User: What chemical problem does this site on NusG, an antitermination protein from the FCB group, pose? The target is: MKKLLKSWIAIYTKPRHEKRVAKELISKGYHTYLPLVKERRKWSDRKKWVELPLFKSYLFVQTRLNETIHILKIPGIVRIVKFGDKIAIINKKSIDSIKILLKEGYKPKSTDYLLKGDSVIIKEGPLKGLTGEVTQLQDKNYFILKIDSIQSSISVKIDKAFLKSDKAK
The starting minibinder is: QEEEEEEEREREDAAFFFFLMKFIIQASKDRELRREFLQELREILEQYGDEEFMKMFEKFEREILEEEEQQ

Computed backbone of the complex, before any changes:
């Protein structure tokens, strides 16, 4: 009887539980990968380097698909990523590529991760200082934003070079 | 209400995969490996089944292929 193959899958965690969940998975013997990036943070009068998840609330684990019920029992795990009734499988080459890119110091821009529903701060132009929510990914350089801070919601097309991510936490 | 929450969770997870694979594809210098990653992203987005995400993928794929032709 052949052993079931191990597959890489993605786990969604409670906010700011990524490191805690990764530690628990490792302690239980699972091959686990939490991609981290160093970010410079301003604290009062100082700047400090911290390691933050590359993808907030996500990490990867290699397991046999019949063992996933045990993973769901770990505190801090919300779900295993599925589409319909099927668990999404990630190729090992994709996992290895992330590891290589981060080891080489590659660091994506914060606006590269903005999706519909994300909060941003407008850092340039006549709407500078306002916050908005991404409602549409218009094209390579532009987002459509919903801005609630001017009495009612309006949608504006704005160059993403004028934006700064406001996903604090 | 439960159906809306499940749809939002799946959308968030699809967005995660889209940007995960974009990160890898845009940084890769190996054309054959980029094709493998583009195919992986296509398969994941087809599993999800959202027309908007498929349109975004097709636009992204065209941009990648056009950039390669200019090199």
């Amino acid at each position: 009887m052949k052993k079931l193959l191990k597959s890489w899958i993605a786990i969604y965690t409670k906010p700011r539980h990524e490191k805690r969940v990764a530690k628990e998975l490792i302690s239980k013997g699972y091959h686990t990968y939490l991609p981290l990036v160093k970010e410079r943070r301003k604290w009062s009068d100082r700047k400090k380097w911290v390691e933050l998840p590359l993808f907030k609330s996500y990490l990867f684990v290699q397991t046999r698909l019949n063992e996933t019920i045990h993973i769901l029992k770990i505190p801090g795990i919300v779900r295993i990523v599925k589409f319909g009734d099927k668990i999404a499988i990630i190729n090992k080459k994709s996992i290895d590529s992330i590891k290589i890119l981060l080891k080489e110091g590659y660091k994506p821009k914060s606006t590269d991760y903005l999706l519909k529903g994300d909060s941003v701060i407008i850092k340039e132009g006549p709407l500078k200082g306002l916050t908005g929510e991404v409602t549409q990914l218009q094209d390579k350089n532009y987002f459509i934003l919903k801005i609630d801070s001017i009495q009612s919601s309006i949608s504006v097309k704005i160059d993403k070079a004028f934006l700064k991510s406001d996903k604090a936490k | 209400q439960e159906e809306e929450e499940e749809e939002e969770r799946e959308r968030e997870d699809a967005a995660f995969f889209f940007f995960l694979m974009k990160f890898i594809i845009q940084a890769s210098k190996d054309r054959e490996l980029r094709r493998e990653f583009l195919q992986e992203l296509r398969e994941i987005l087809e599993q999800y089944g959202d027309e908007e995400f498929m349109k975004m993928f097709e636009k992204f794929e065209r941009e990648i292929l056009e950039e390669e032709e200019q090199q």

Expert: The binder must cover aromatic and aliphatic side chains while accommodating the charged groups around them. Its first helix lies across target F55, Y58, F60 and I98, and its second runs past target F83 and K93. All structures here are predictions, and every effect comes from comparing modelled interfaces, not from measurement.

User: What does D13L/I24N/E40L do to the binder? D13 bonds to target Y58 and R79, I24 rests on target S94, S97 and I98, and E40 hydrogen-bonds to target N91 and S94.

Expert: The modelled interaction gets much weaker, and no reliable pose emerges. Two polar partners become hydrophobic while a packing residue becomes polar, so any of them could be responsible.

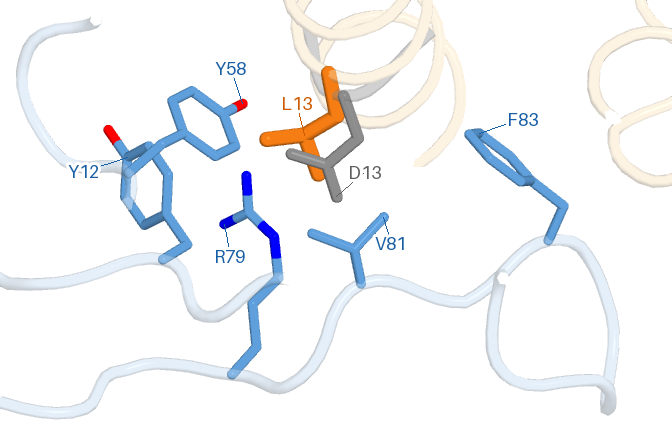
D13L overlaid on the earlier pose near target Y58, R79 and F83, with the old side chain gray, the new one orange and target residues blue. Only one of the repeated predictions is pictured each time, with dashes for its possible hydrogen bonds; the discussion ignores those that don't recur across predictions.

User: And R9E/A27S/Q47E? R9 lies against target R79, A27 against target L101 and Y106, and Q47 touches target F83 while hydrogen-bonding to the target K86 backbone.

Expert: This is computed to be highly unfavorable. The binder's placement is too uncertain to assign contacts or a cause.

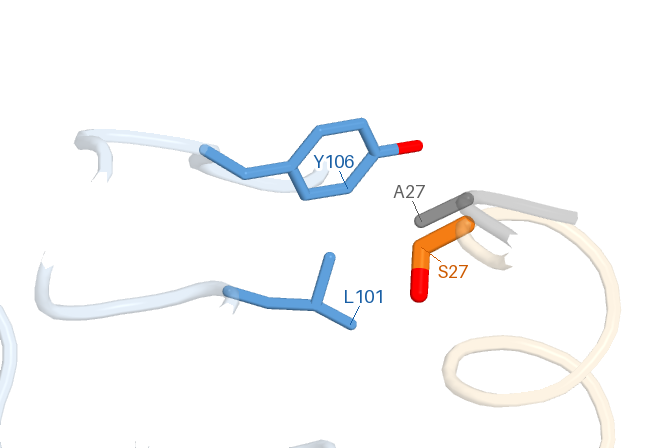
A27S overlaid on the earlier pose beside target L101 and Y106.

User: What about Q47E alone, at that contact with target F83 and K86?

Expert: It is predicted to destabilize the complex. E47 still touches target F83 but loses the backbone hydrogen bond, plausibly because a carboxylate cannot donate one as an amide can.

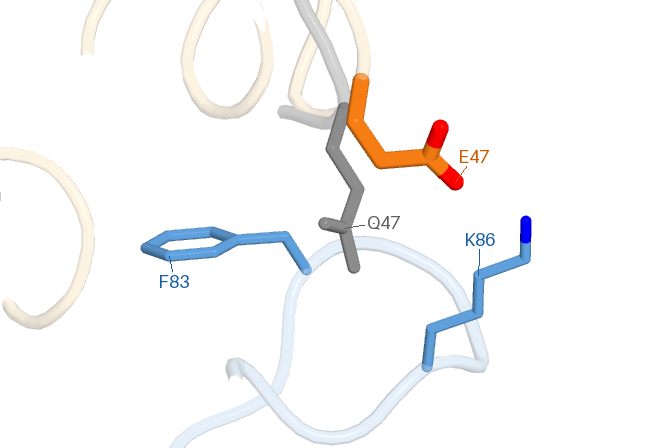
Q47E near target F83 and K86, with the old binder laid onto the new pose.

User: How does R9S/F19H/I24T fare? R9 meets target R79, F19 covers target D112, Y113 and L115, and I24 lies along target S94, S97 and I98.

Expert: The predicted interaction weakens, and the pose shifts. S9 hydrogen-bonds to target R79, but H19 has no stable partner and T24 keeps only target S97 and I98. Reduced packing may outweigh the new bond.

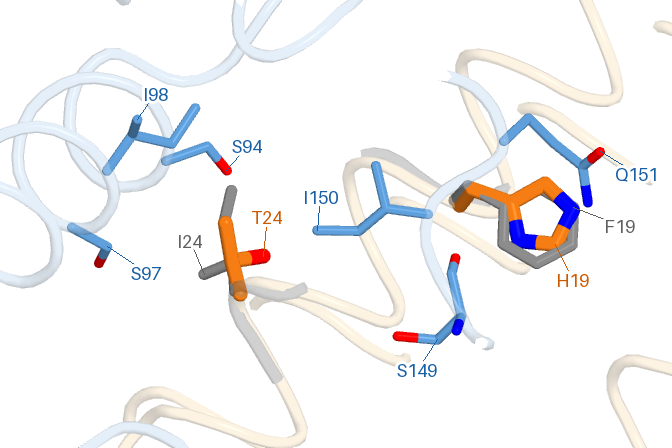
F19H and I24T, with the old binder laid onto the new pose and target S94, S97 and I98 drawn.

User: Consider E10D/E12R/F16H. E10 bonds to the target G84 backbone, E12 to target Y12, Y58 and R79, and F16 nestles among target A10, F55, Y58 and F60.

Expert: The combination is predicted to be deleterious. D10 and R12 only graze the target, and H16 retains just target F55 and Y58. A smaller, more polar ring probably fills this hollow less well, though the lost polar bonds could also matter.

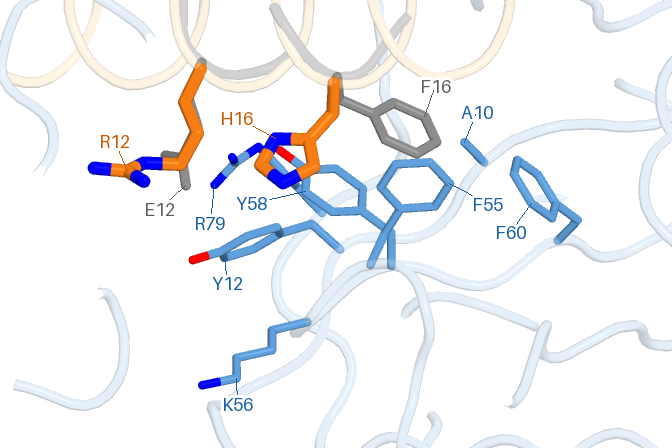
F16H and E12R with target F55, Y58, F60 and R79.

User: What follows from A14G/E40A/E63Q? A14 touches target F83, E40 bonds to target N91 and S94, and E63 brushes target K140.

Expert: A large destabilization is predicted. G14 hardly reaches target F83, while A40 and Q63 make no lasting contact. Lost hydrogen bonds and a helix loosened by glycine are both possible causes.

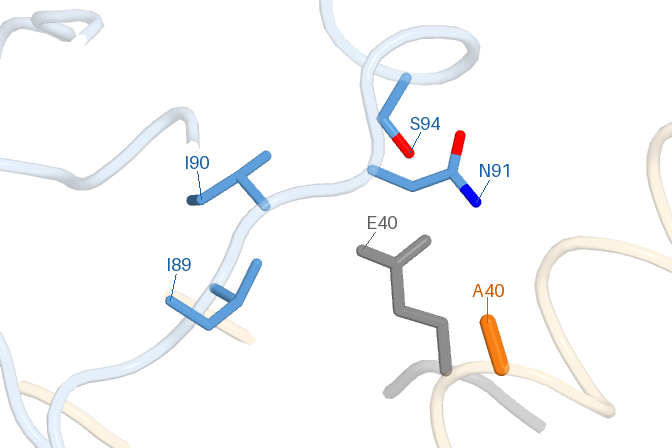
E40A beside target N91 and S94.

User: And R11Q/L20I/Y48D? R11 grazes target K116, L20 sits among target F55, F60 and I98, and Y48 leans on target F83.

Expert: The computed interaction is far weaker, with no dependable pose. Branching near the backbone at 20 may fit poorly, or a charge at 48 may be unwelcome beside an aromatic ring.

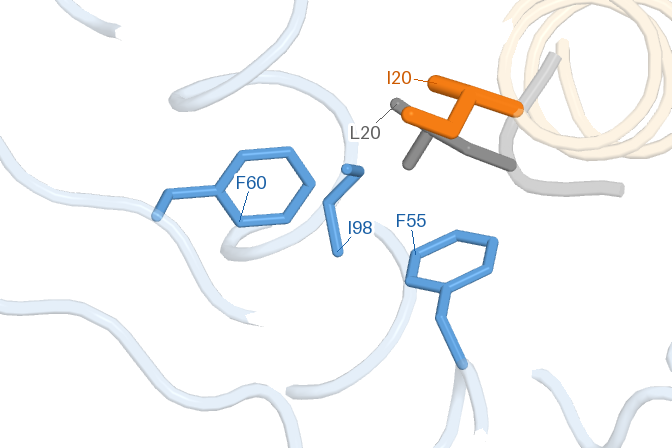
L20I with target F55, F60 and I98.

User: What about E12N? The glutamate hydrogen-bonds to target Y12 and Y58 and forms a salt bridge with target R79.

Expert: It is predicted to be neutral. N12 merely brushes target Y58, so those bonds appear dispensable. The starting design remains the baseline.

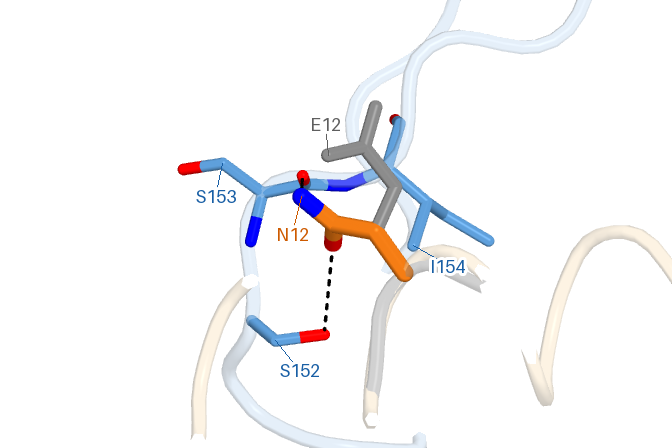
E12N, with the old binder laid onto the new pose and target S152, S153 and I154 drawn.

User: What does F19K do, where the ring lies on target D112, Y113 and L115?

Expert: The modelled interaction gets stronger, and this variant becomes the baseline. K19 still packs against target Y113 and L115 and adds a salt bridge to target D118. Lysine probably suits this edge because its carbon chain supplies packing while its tip reaches an acid. Binder F18 and F23 also gain contacts.

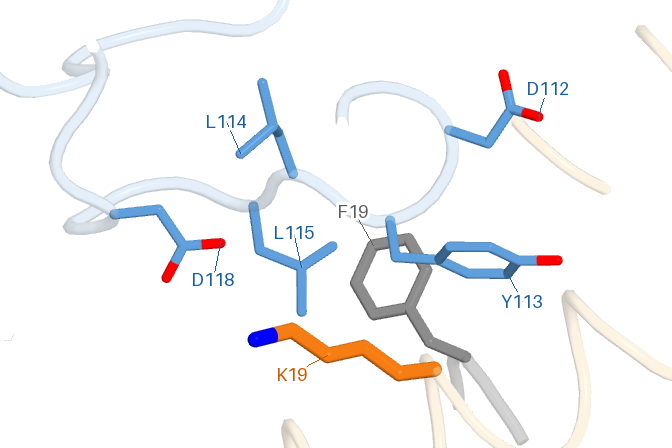
F19K among target D112, Y113, L115 and D118.

User: On that baseline, how about E67P? E67, in the third helix, pairs with target K140.

Expert: That is computed to be unfavorable. The salt bridge disappears and P67 finds no steady partner. Proline may also disturb the helix.

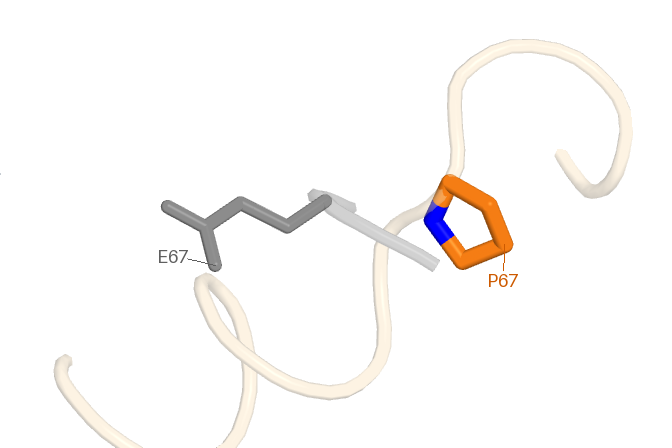
E67P, with the old binder laid onto the new pose and no target residue close enough to draw.

User: And Y48Q? Here Y48 packs against target F83 and hydrogen-bonds to the target K82 backbone.

Expert: The replacement is predicted to destabilize the complex. Q48 loses its hold, and binder F17 slips from target V81 and A88. In this pose, the tyrosine ring seems to support the neighbouring packing.

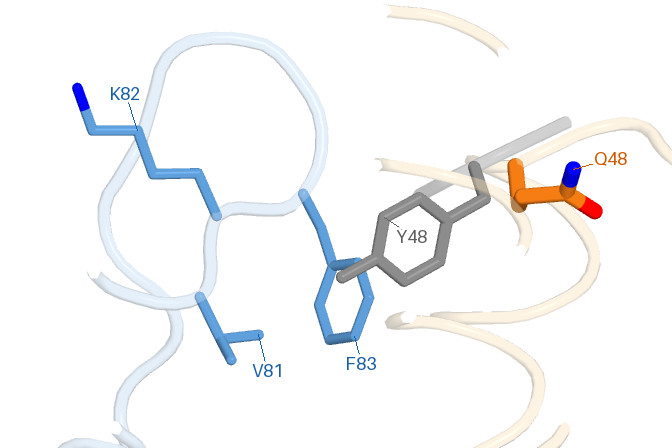
Y48Q near target V81, K82 and F83.

User: What happens with A27M, where alanine meets target L101 and Y106?

Expert: It is predicted to be strongly deleterious. M27 touches the same pair, but binder K19 loses its salt bridge and binder F18 leaves target L115. The extra bulk may force the helix to sit differently.

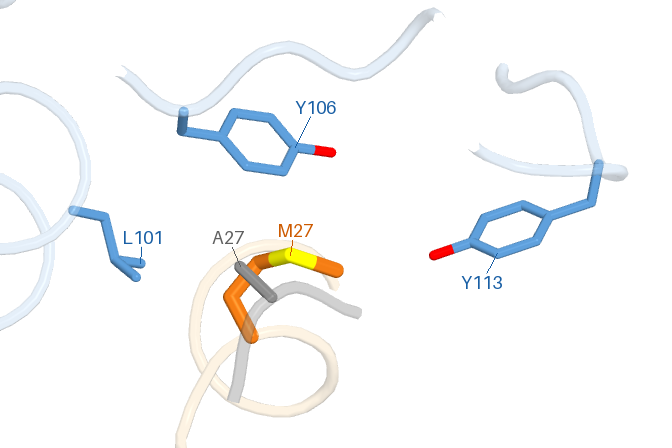
A27M with target L101, Y106 and Y113.

User: How does A14L/A27G/M56K compare? In this baseline A14 has no stable contact, A27 meets target L101 and Y106, and M56 touches target L115.

Expert: Together they are predicted to stabilize the complex, giving a new baseline that retains K19. The pose shifts: L14 packs on target F83, G27 only skims its two neighbours, and K56 grazes target K140. Binder L20 reaches target I90, and binder D13 trades its hydrogen bond to target Y58 for one to the target K82 backbone. More cover at 14 and less bulk at 27 may reseat the helix, but no replacement can be credited alone.

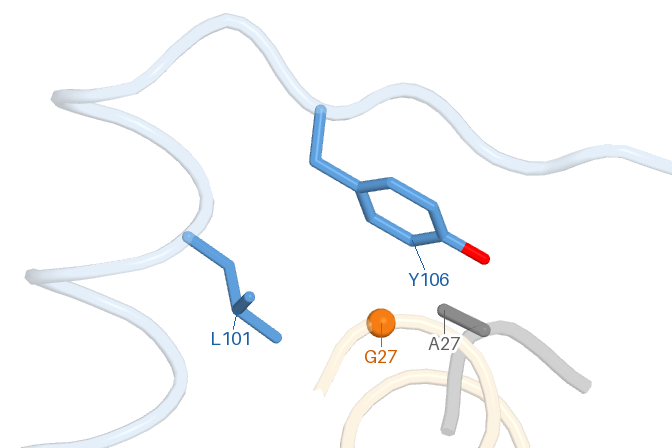
A27G beside target L101 and Y106.

User: What about R9E/K19F/L20M? R9 touches target R79, K19 rests on target Y113 and L115, and L20 contacts target F55, F60, I90 and I98.

Expert: The modelled interaction is essentially unchanged, so the baseline stays. E9 forms a salt bridge with target R79, F19 packs on target F55 and Y113, and M20 keeps leucine's partners. Gains and losses may cancel, especially since K19 already lacks its salt bridge in this baseline.

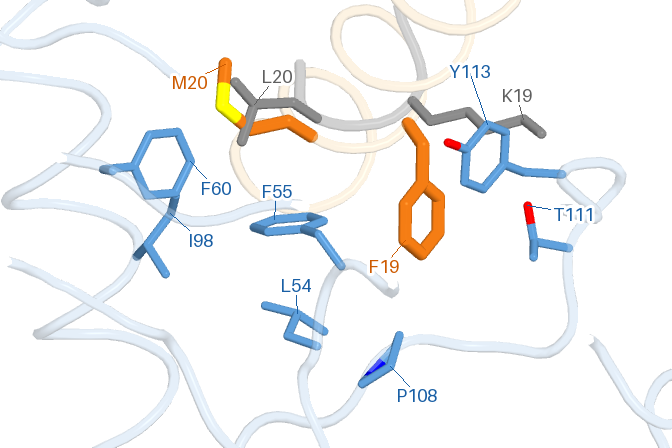
K19F and L20M with target F55, F60, I98 and Y113.

User: And L20M/Q26T/Y48Q? L20 fills that same pocket, Q26 hydrogen-bonds to target Y113, and Y48 lies on target F83 and G84.

Expert: This set is computed to be neutral and is not carried forward. M20 preserves the pocket contacts, T26 only brushes target Y106, and Q48 now reaches target F83. The earlier cost of Y48Q thus seems to depend on context, perhaps because binder L14 now also covers that ring.

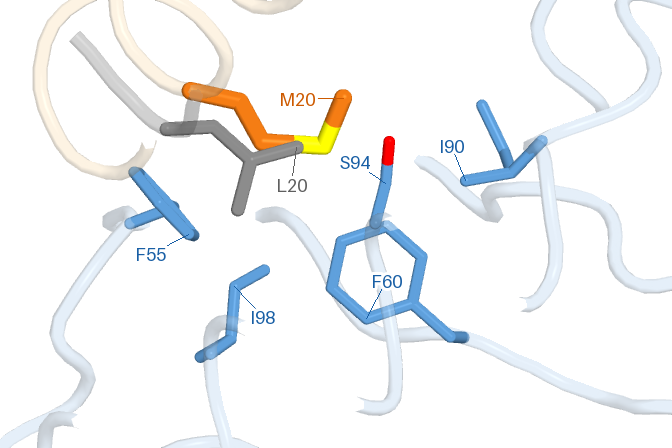
L20M among target F55, F60, I90 and I98.

User: What does F60L do? The binder's F60 has no consistent target contact.

Expert: No appreciable change is predicted, and the baseline holds. L60 also stays clear of the target, which probably explains the tolerance.

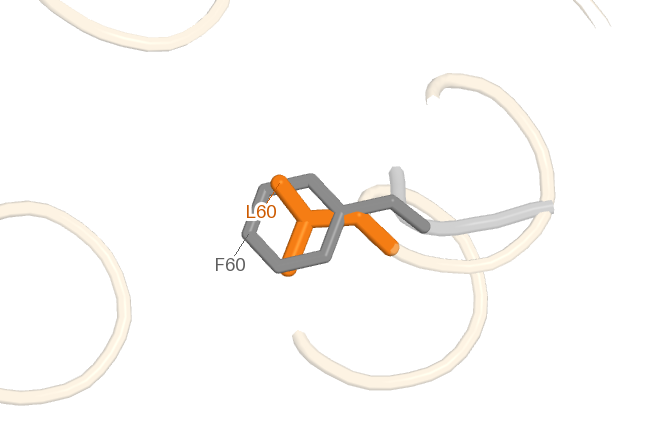
Binder F60L, with no target residue close enough to draw.

User: And F17Y, where the ring packs against target F83 and I90?

Expert: The computed interaction stays about the same, so F17 is kept. Y17 touches the same residues, suggesting that the ring does the work and the hydroxyl adds little.

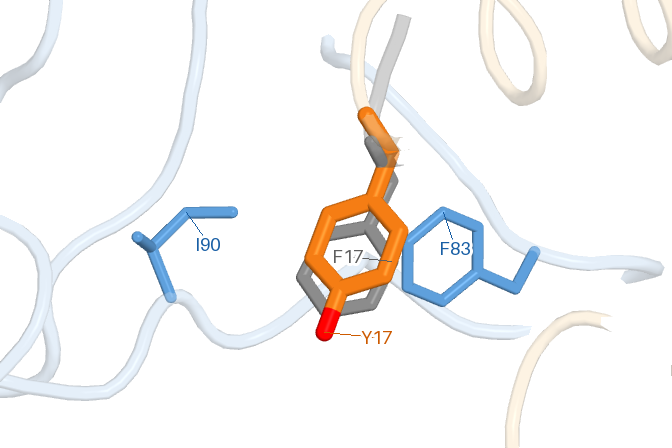
F17Y beside target F83 and I90.

User: Which design is best overall, and what does this target want?

Expert: The best carries A14L/F19K/A27G/M56K, with a confidently modelled interface and a stronger predicted interaction than the start: QEEEEEEEREREDLAFFFKLMKFIIQGSKDRELRREFLQELREILEQYGDEEFMKKFEKFEREILEEEEQQ

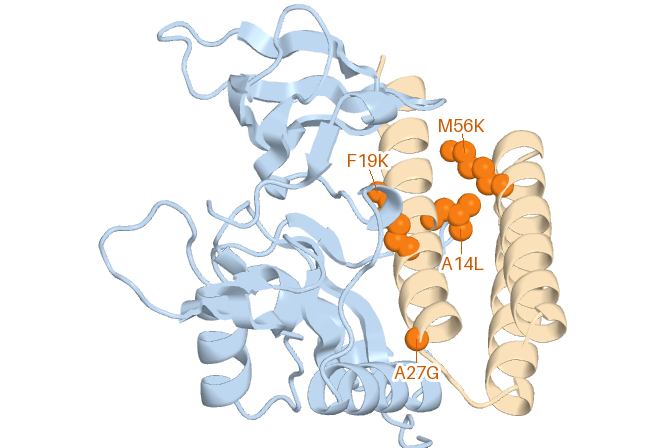
The whole final complex, with the target pale blue, the binder pale orange and side chains that differ from the start as orange spheres.

The predictions favor a hydrophobic face on the first helix. Binder F16 and L20 cover the patch around target F55 and F60, while binder F23 and I24 extend toward target L101 and I98. Binder L14, F17 and Y48 gather around target F83. Methionine appears acceptable at 20, as does tyrosine at 17.

Around that face, the predictions favor a side chain with a long carbon stem at 19, where lysine helps most clearly, and a very small one at 27. The best design also keeps binder D13 paired with target R79 and binder E36 with target K93, whereas the bonds of binder E12 seem optional.

The predictions argue against bulk at 27, glutamate at 47 and proline at 67, and against removing the ring at 48 in some settings. Polar residues at 16 or 24 and nonpolar ones at 13 or 40 also look risky, although that evidence comes only from combined replacements.